User: A tyrosine sits one helical turn from a histidine in the target, an Lsr2 family protein from Actinomycetota. How does an 82-residue minibinder fare against this protein as it is mutated?

Target: MAQKVNIVLVDDIDGSEATETVTFGLDGTTYEIDLNDKNAAALRDVFSGYVGHARKVGAAPRRARRAAAASSGPSAKEIRDWARSNGHDVPDRGRVSAEVREAYDRAH

Starting binder: GNEERERRRIRRRAKRERIRRIIPALREIARDLKRELERGGLSPEEREEIKRQLFIVMDFAIRLMMREKKLMEEEEEEEKKQ

Co-folded model of the target and the binder:
């Protein structure tokens, strides 16, 4: 009754049947290319040598977390650090109480 | 019928557009690899590895250009049959 359509992934390089889609980025642009096993291995070999000569960018994940949190206000850590500097007895981790948050908001 | 022909045209066009975007990216990678070979300070093993990588990237770019041209010719041939 239902007709099943076989979607065949075709290698972008040679037109053979592809087994995967490889994703790579260059200068902030993401590319996708459909490849068979041989061509995928070859492309990954190129990138492995390339990465070996490059400086790793993800060594400072703290900065990346701040950029990703653009939609939120001050972090709990910022509030706790301020509270401690201002004589509030707060834990090193966990949620900040409503009273402390309100005090922070009044001062900022 | 005509719907099947139109679906083939859409798929072929999408593939050509993908290939067209990938070719300049591969050419840029090839350019960077050529610069690495020119810089010096490479061990013989590093130099041979970069040459192999450059060959792979250039071969991919050439094959993609040939495939894009073939897809273009197929589209033109099908249009003539209308």

Expert: All structures and binding effects here come from a model, so experiments might show something different.

User: The first step is L26F, in the binder's first helix. What does it do?

Expert: With Leu26, the binder has no reliable placement on the target. The mutation is predicted to stabilize the complex and is kept. Phe26 settles against the target's Phe24, Ile33 and Leu43, probably because a broad ring fills this hydrophobic patch better than leucine.

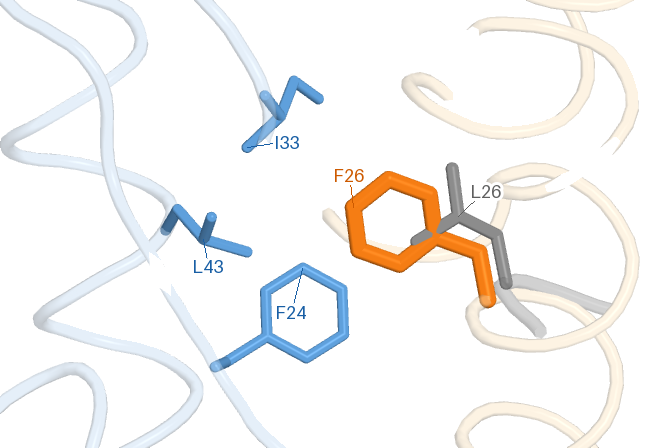
L26F near the target's Phe24, Ile33 and Leu43, with the old side chain gray, the new one orange and target residues blue. The close-ups each come from a single predicted structure, whose polar contacts are dashed; a bond that most other predictions lack is treated as absent in the text.

User: In the second helix, the binder's Leu64 rests on the target's Asp12 and Ile13. What about L64Y?

Expert: It is predicted to weaken binding greatly and is dropped. The binder no longer has a dependable pose. Tyrosine may be too bulky or too polar to lie against this target loop.

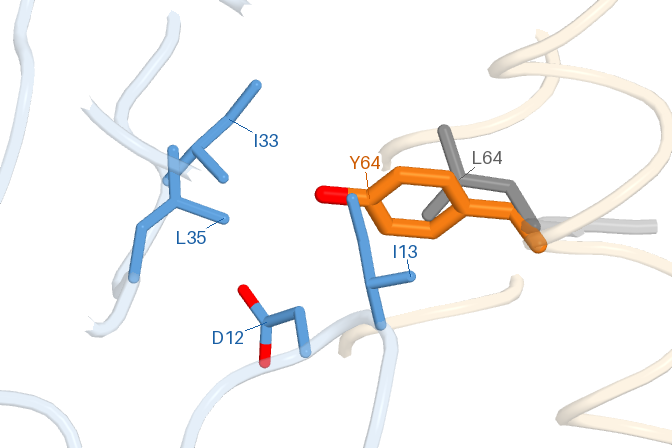
L64Y with the target's Asp12, Ile13, Ile33 and Leu35.

User: And L64E, replacing that same leucine?

Expert: This variant is expected to be a much weaker binder, again without a clear pose, so leucine stays. Glutamate would bring negative charge to an acidic loop. Both substitutions suggest that the spot suits a moderately sized, nonpolar side chain.

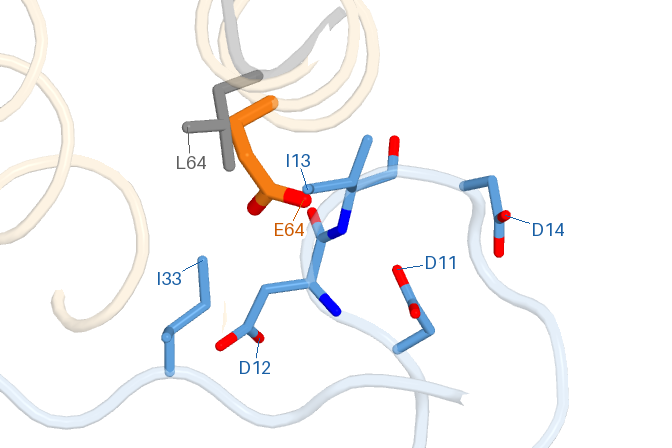
L64E laid onto the earlier design's pose, with the target's Asp11, Asp12, Ile13, Asp14 and Ile33.

User: Next is E49Q+F60Y. The binder's Glu49 lies near the like-charged target Asp45, while its Phe60 touches the target's Ile13, Asn39 and Leu43.

Expert: The pair is predicted to destabilize the complex and is discarded. Gln49 makes no lasting contact. Tyr60 keeps Ile13 and hydrogen-bonds to Asn39 but loses Leu43. Salt bridges from the binder's Arg52 to Asp45 and Arg63 to Asp14 also disappear. The hydroxyl may pull the ring off its hydrophobic seat, though either mutation could be responsible.

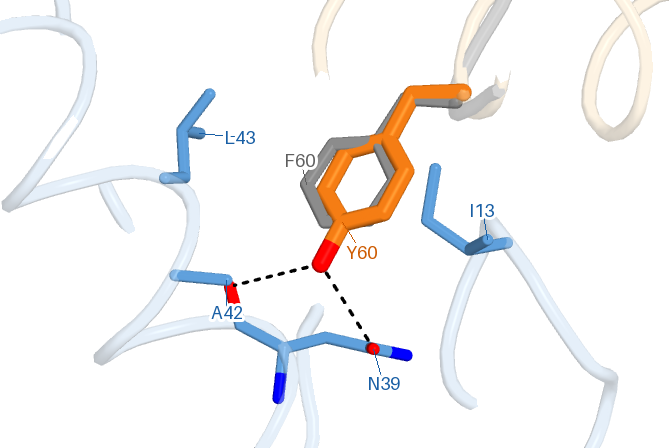
F60Y with the target's Ile13, Asn39, Ala42 and Leu43.

User: The binder's Glu36 only grazes the target's His53. What happens with E36M?

Expert: Predicted binding is about the same, and the mutation is not adopted. Met36 lies against the target's Tyr50 and His53, a reasonable setting for methionine, but the added contact brings no clear benefit.

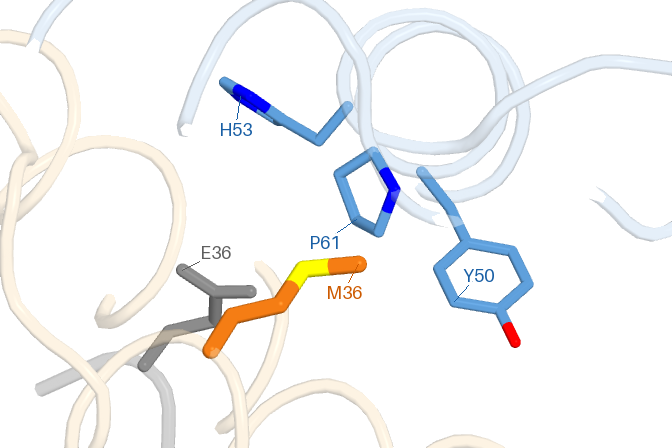
E36M with the target's Tyr50, His53 and Pro61.

User: The binder's Ile50 also touches His53. How does I50L compare?

Expert: It is predicted to leave binding essentially unchanged, so isoleucine remains. Leu50 has no persistent target contact, while the binder's Arg67 picks up the target's Asp14. The isoleucine's contact seems to contribute little here.

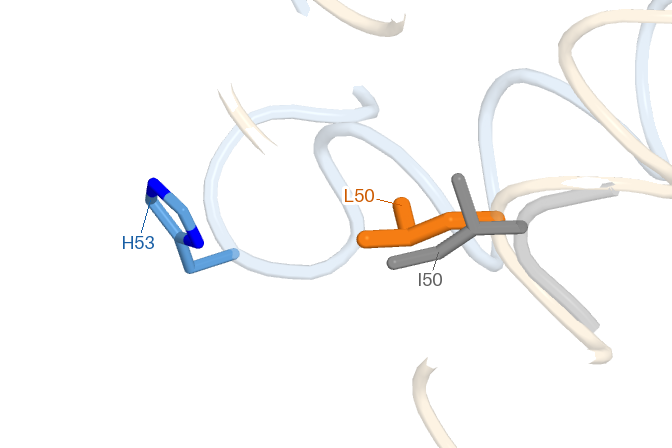
I50L with the target's His53.

User: What about K80A, where the binder's lysine has no regular contact with the target?

Expert: No real change in binding is predicted, and it is left out. Ala80 stays off the target too. A salt bridge appears between the binder's Arg18 and the target's Glu32, with no evident link to this distant mutation.

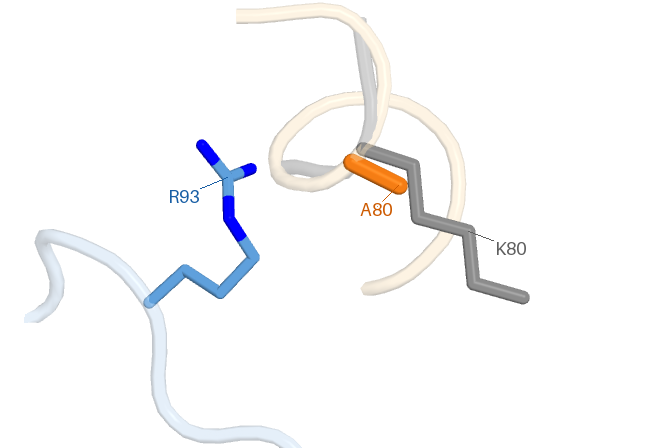
K80A, with the old binder laid onto the new pose and the target's Arg93 drawn.

User: F26P replaces the binder ring lying on the target's Phe24, Ile33 and Leu43. What follows?

Expert: The variant is predicted to bind far more weakly, so Phe26 stays. No trustworthy pose remains. Proline removes the aromatic surface and probably distorts the helix. Since leucine also gives no reliable pose, the large ring appears to anchor the binder.

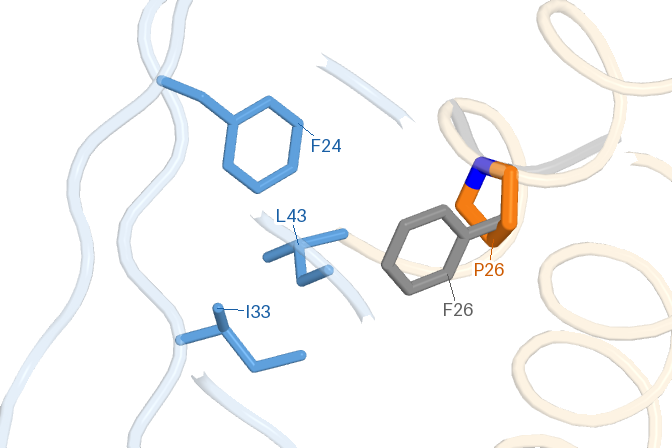
F26P with the target's Phe24, Ile33 and Leu43.

User: Now V57L+R63M. The binder's Val57 touches the target's Val46, and its Arg63 touches Ile13 and forms a salt bridge with Asp14.

Expert: Together they are predicted to strengthen binding, giving the best design so far. Leu57 stays on Val46, and Met63 lies against Ile13 and Asp14 without the salt bridge. Elsewhere, the binder's Arg18 pairs with Glu32, its Gln53 hydrogen-bonds to the backbone of Asp45, and its Ile19 leaves Asp12. Better nonpolar packing is a plausible reason, but the two mutations cannot be credited separately.

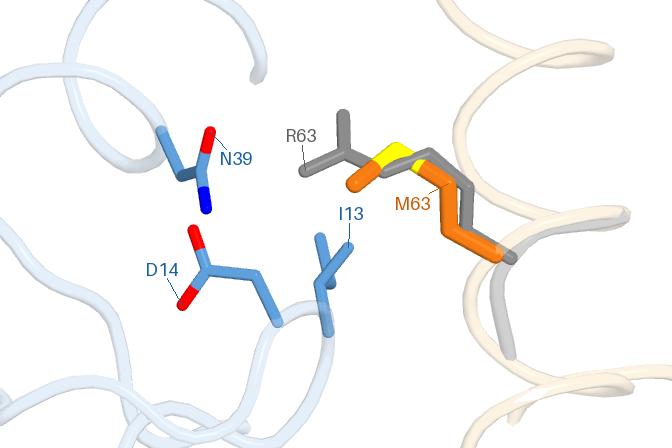
R63M with the target's Ile13, Asp14 and Asn39.

User: The binder's Glu28 rests on the target's Leu26, close to the negative Asp27. What does E28Q do?

Expert: The predicted stability of the complex hardly moves, and Glu28 is retained. Gln28 keeps the leucine contact and hydrogen-bonds to Asp27, while the binder's Arg21 loses the target's Tyr31. The charge repulsion may be mild, or the changes may cancel.

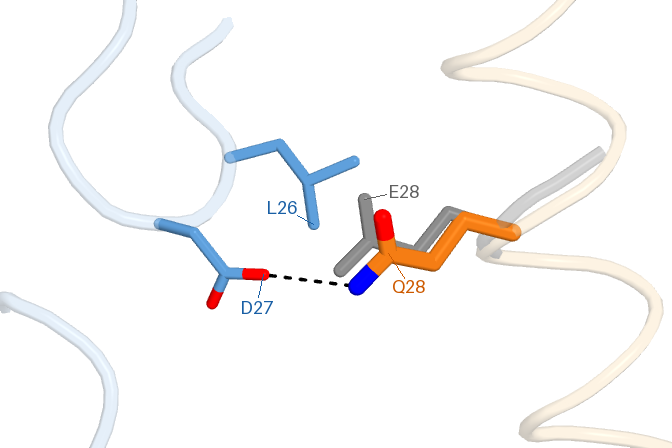
E28Q with the target's Leu26 and Asp27.

User: The binder's Leu33 sits against the target's Tyr50. How does L33M fare?

Expert: It is expected to be a stronger binder and becomes the best design so far. Met33 touches the same tyrosine, and the binder's Gln53 gains a hydrogen bond to the target's Asp45. Flexible methionine may fit the ring more closely, though the contacts alone do not settle the reason.

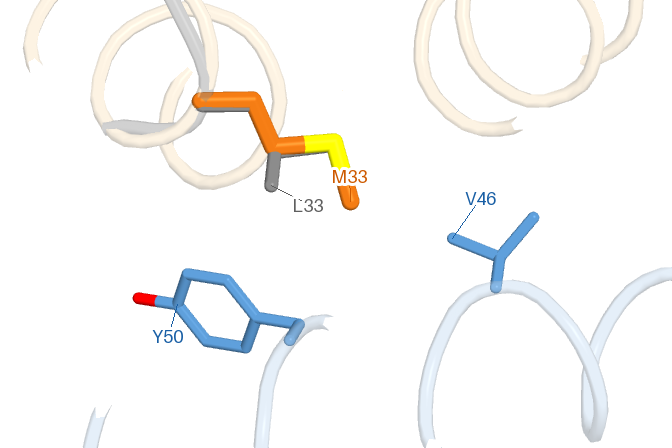
L33M, with the old binder laid onto the new pose and the target's Val46 and Tyr50 drawn.

User: The binder's Phe60 now touches the target's Ile13, Asn39, Ala42 and Leu43. What about F60H?

Expert: This mutation is predicted to weaken binding and is not kept. His60 holds only Ile13, and the binder's Phe26 loses the target's Ile33. As with tyrosine, a more polar ring gives up Leu43, suggesting that this patch prefers a fully nonpolar one.

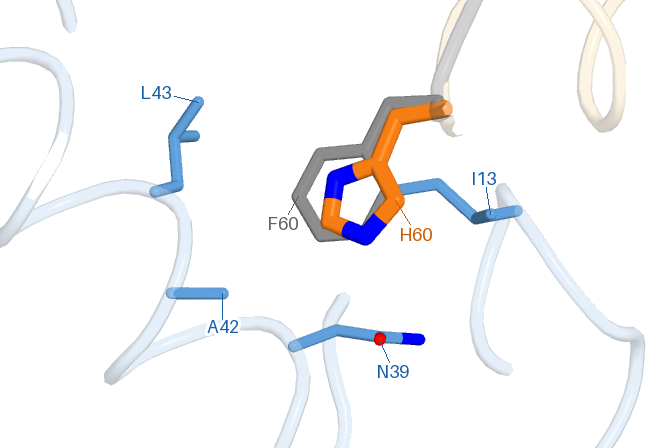
F60H with the target's Ile13, Asn39, Ala42 and Leu43.

User: F55A+E79A changes two binder residues with no lasting target contact. What is the effect?

Expert: The variant is predicted to bind about as tightly, and neither mutation is carried forward. Both alanines are also out of contact, so these positions probably matter little to the interface.

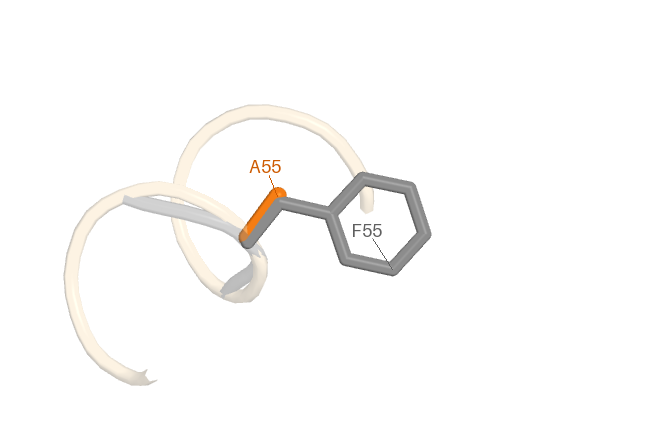
F55A, with the old binder laid onto the new pose and no target residue near enough to draw.

User: What does I50L do in the current binder, where Ile50 still touches the target's His53?

Expert: Again the prediction shows little difference in binding, so isoleucine stays. Leu50 loses the histidine contact at no apparent cost.

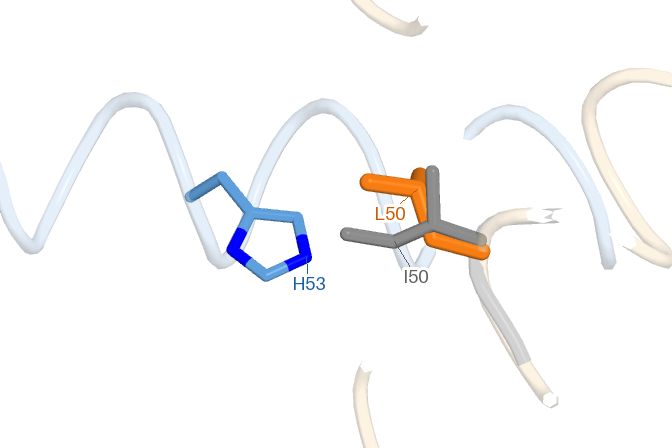
I50L beside the target's His53.

User: And E3M, near the binder's N-terminus, where the glutamate does not engage the target?

Expert: It is expected to be neutral for binding and is set aside. Met3 finds no partner either, presumably because it is too far from the target.

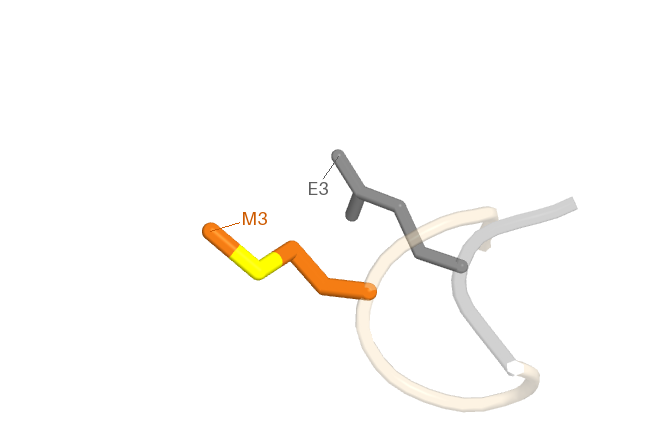
E3M, with no target residue close enough to show.

User: The next step is G1S+E36M+I50L. The binder's Gly1 has no steady partner, its Glu36 brushes the target's His53, and its Ile50 rests on that histidine.

Expert: The combination is predicted to stabilize the complex and is now the best design so far. Ser1 remains free, Met36 covers the target's Tyr50, His53 and Ala54, and Leu50 touches His53. The binder's Met33 also reaches Val46, and its Leu42 meets the target's His53 and Val57. E36M and I50L are each neutral alone, so they may cooperate in enclosing the histidine, although a role for G1S cannot be excluded.

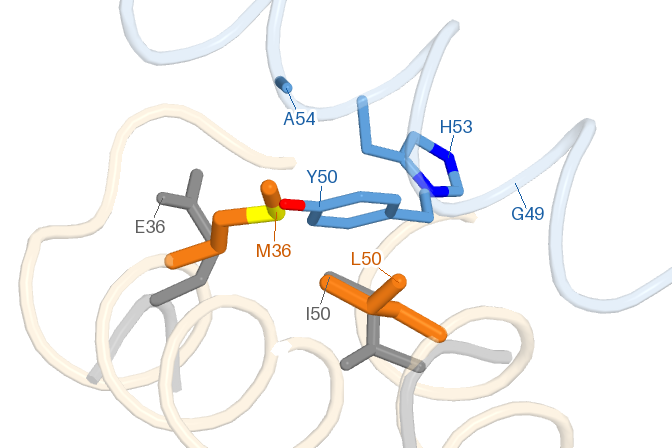
E36M and I50L with the target's Gly49, Tyr50, His53 and Ala54.

User: What about E28Q on this design, with the binder's Glu28 still on the target's Leu26 and near Asp27?

Expert: Predicted binding stays much the same, and the mutation is not taken up. Gln28 touches Leu26, this time without the hydrogen bond. The binder's Leu50 gains the target's Gly49, while its Leu42 loses Val57. Removing this charge again seems to matter little.

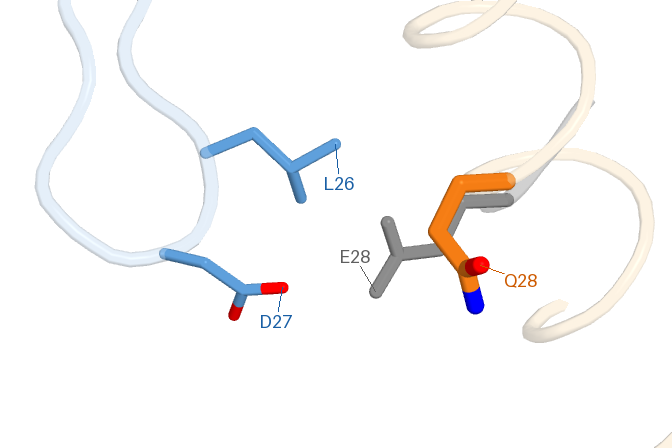
E28Q beside the target's Leu26 and Asp27.

User: Which design is best overall?

Expert: The one carrying G1S+L26F+L33M+E36M+I50L+V57L+R63M. It is predicted to bind far more tightly than the starting design, with a confidently modelled interface.

Final binder: SNEERERRRIRRRAKRERIRRIIPAFREIARDMKRMLERGGLSPEEREELKRQLFILMDFAIMLMMREKKLMEEEEEEEKKQ

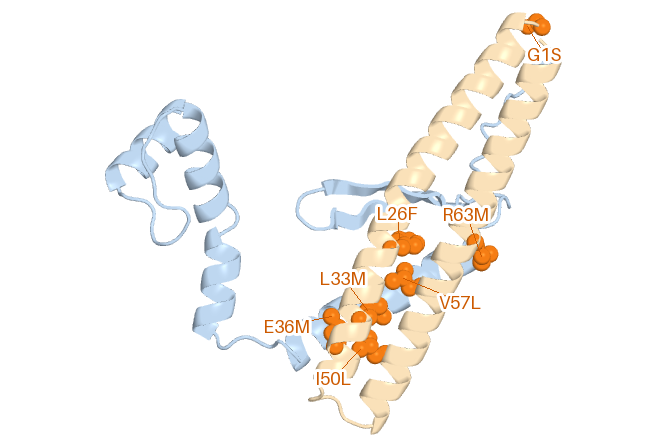
The whole final complex, with the target pale blue, the binder pale orange and side chains that differ from the start as orange spheres.

User: So what does this target want from a binder?

Expert: The predictions favor a hydrophobic core with phenylalanine at binder position 26, against the target's Phe24, Ile33 and Leu43, and at 60, against Ile13, Asn39, Ala42 and Leu43. Leucine suits 64, beside Asp12 and Ile13. Methionine is favored at 33, on the target's Val46 and Tyr50. The binder's Leu57 and Met63 are favored as a pair, and Met36 and Leu50, around the target's His53, as part of a combination.

At the rim, the modelled binder meets acidic target residues with positive charge: Lys15 pairs with Asp12 and Asp34, Arg18 with those and Glu32, and Arg52 with Asp45. Those binder positions are not varied, so their importance is unknown.

The predictions argue against leucine or proline at 26, a polar ring at 60, and tyrosine or glutamate at 64. They show little gain from neutralizing the binder's Glu28 or from changing its positions 3, 55, 79 and 80, which lie off the interface.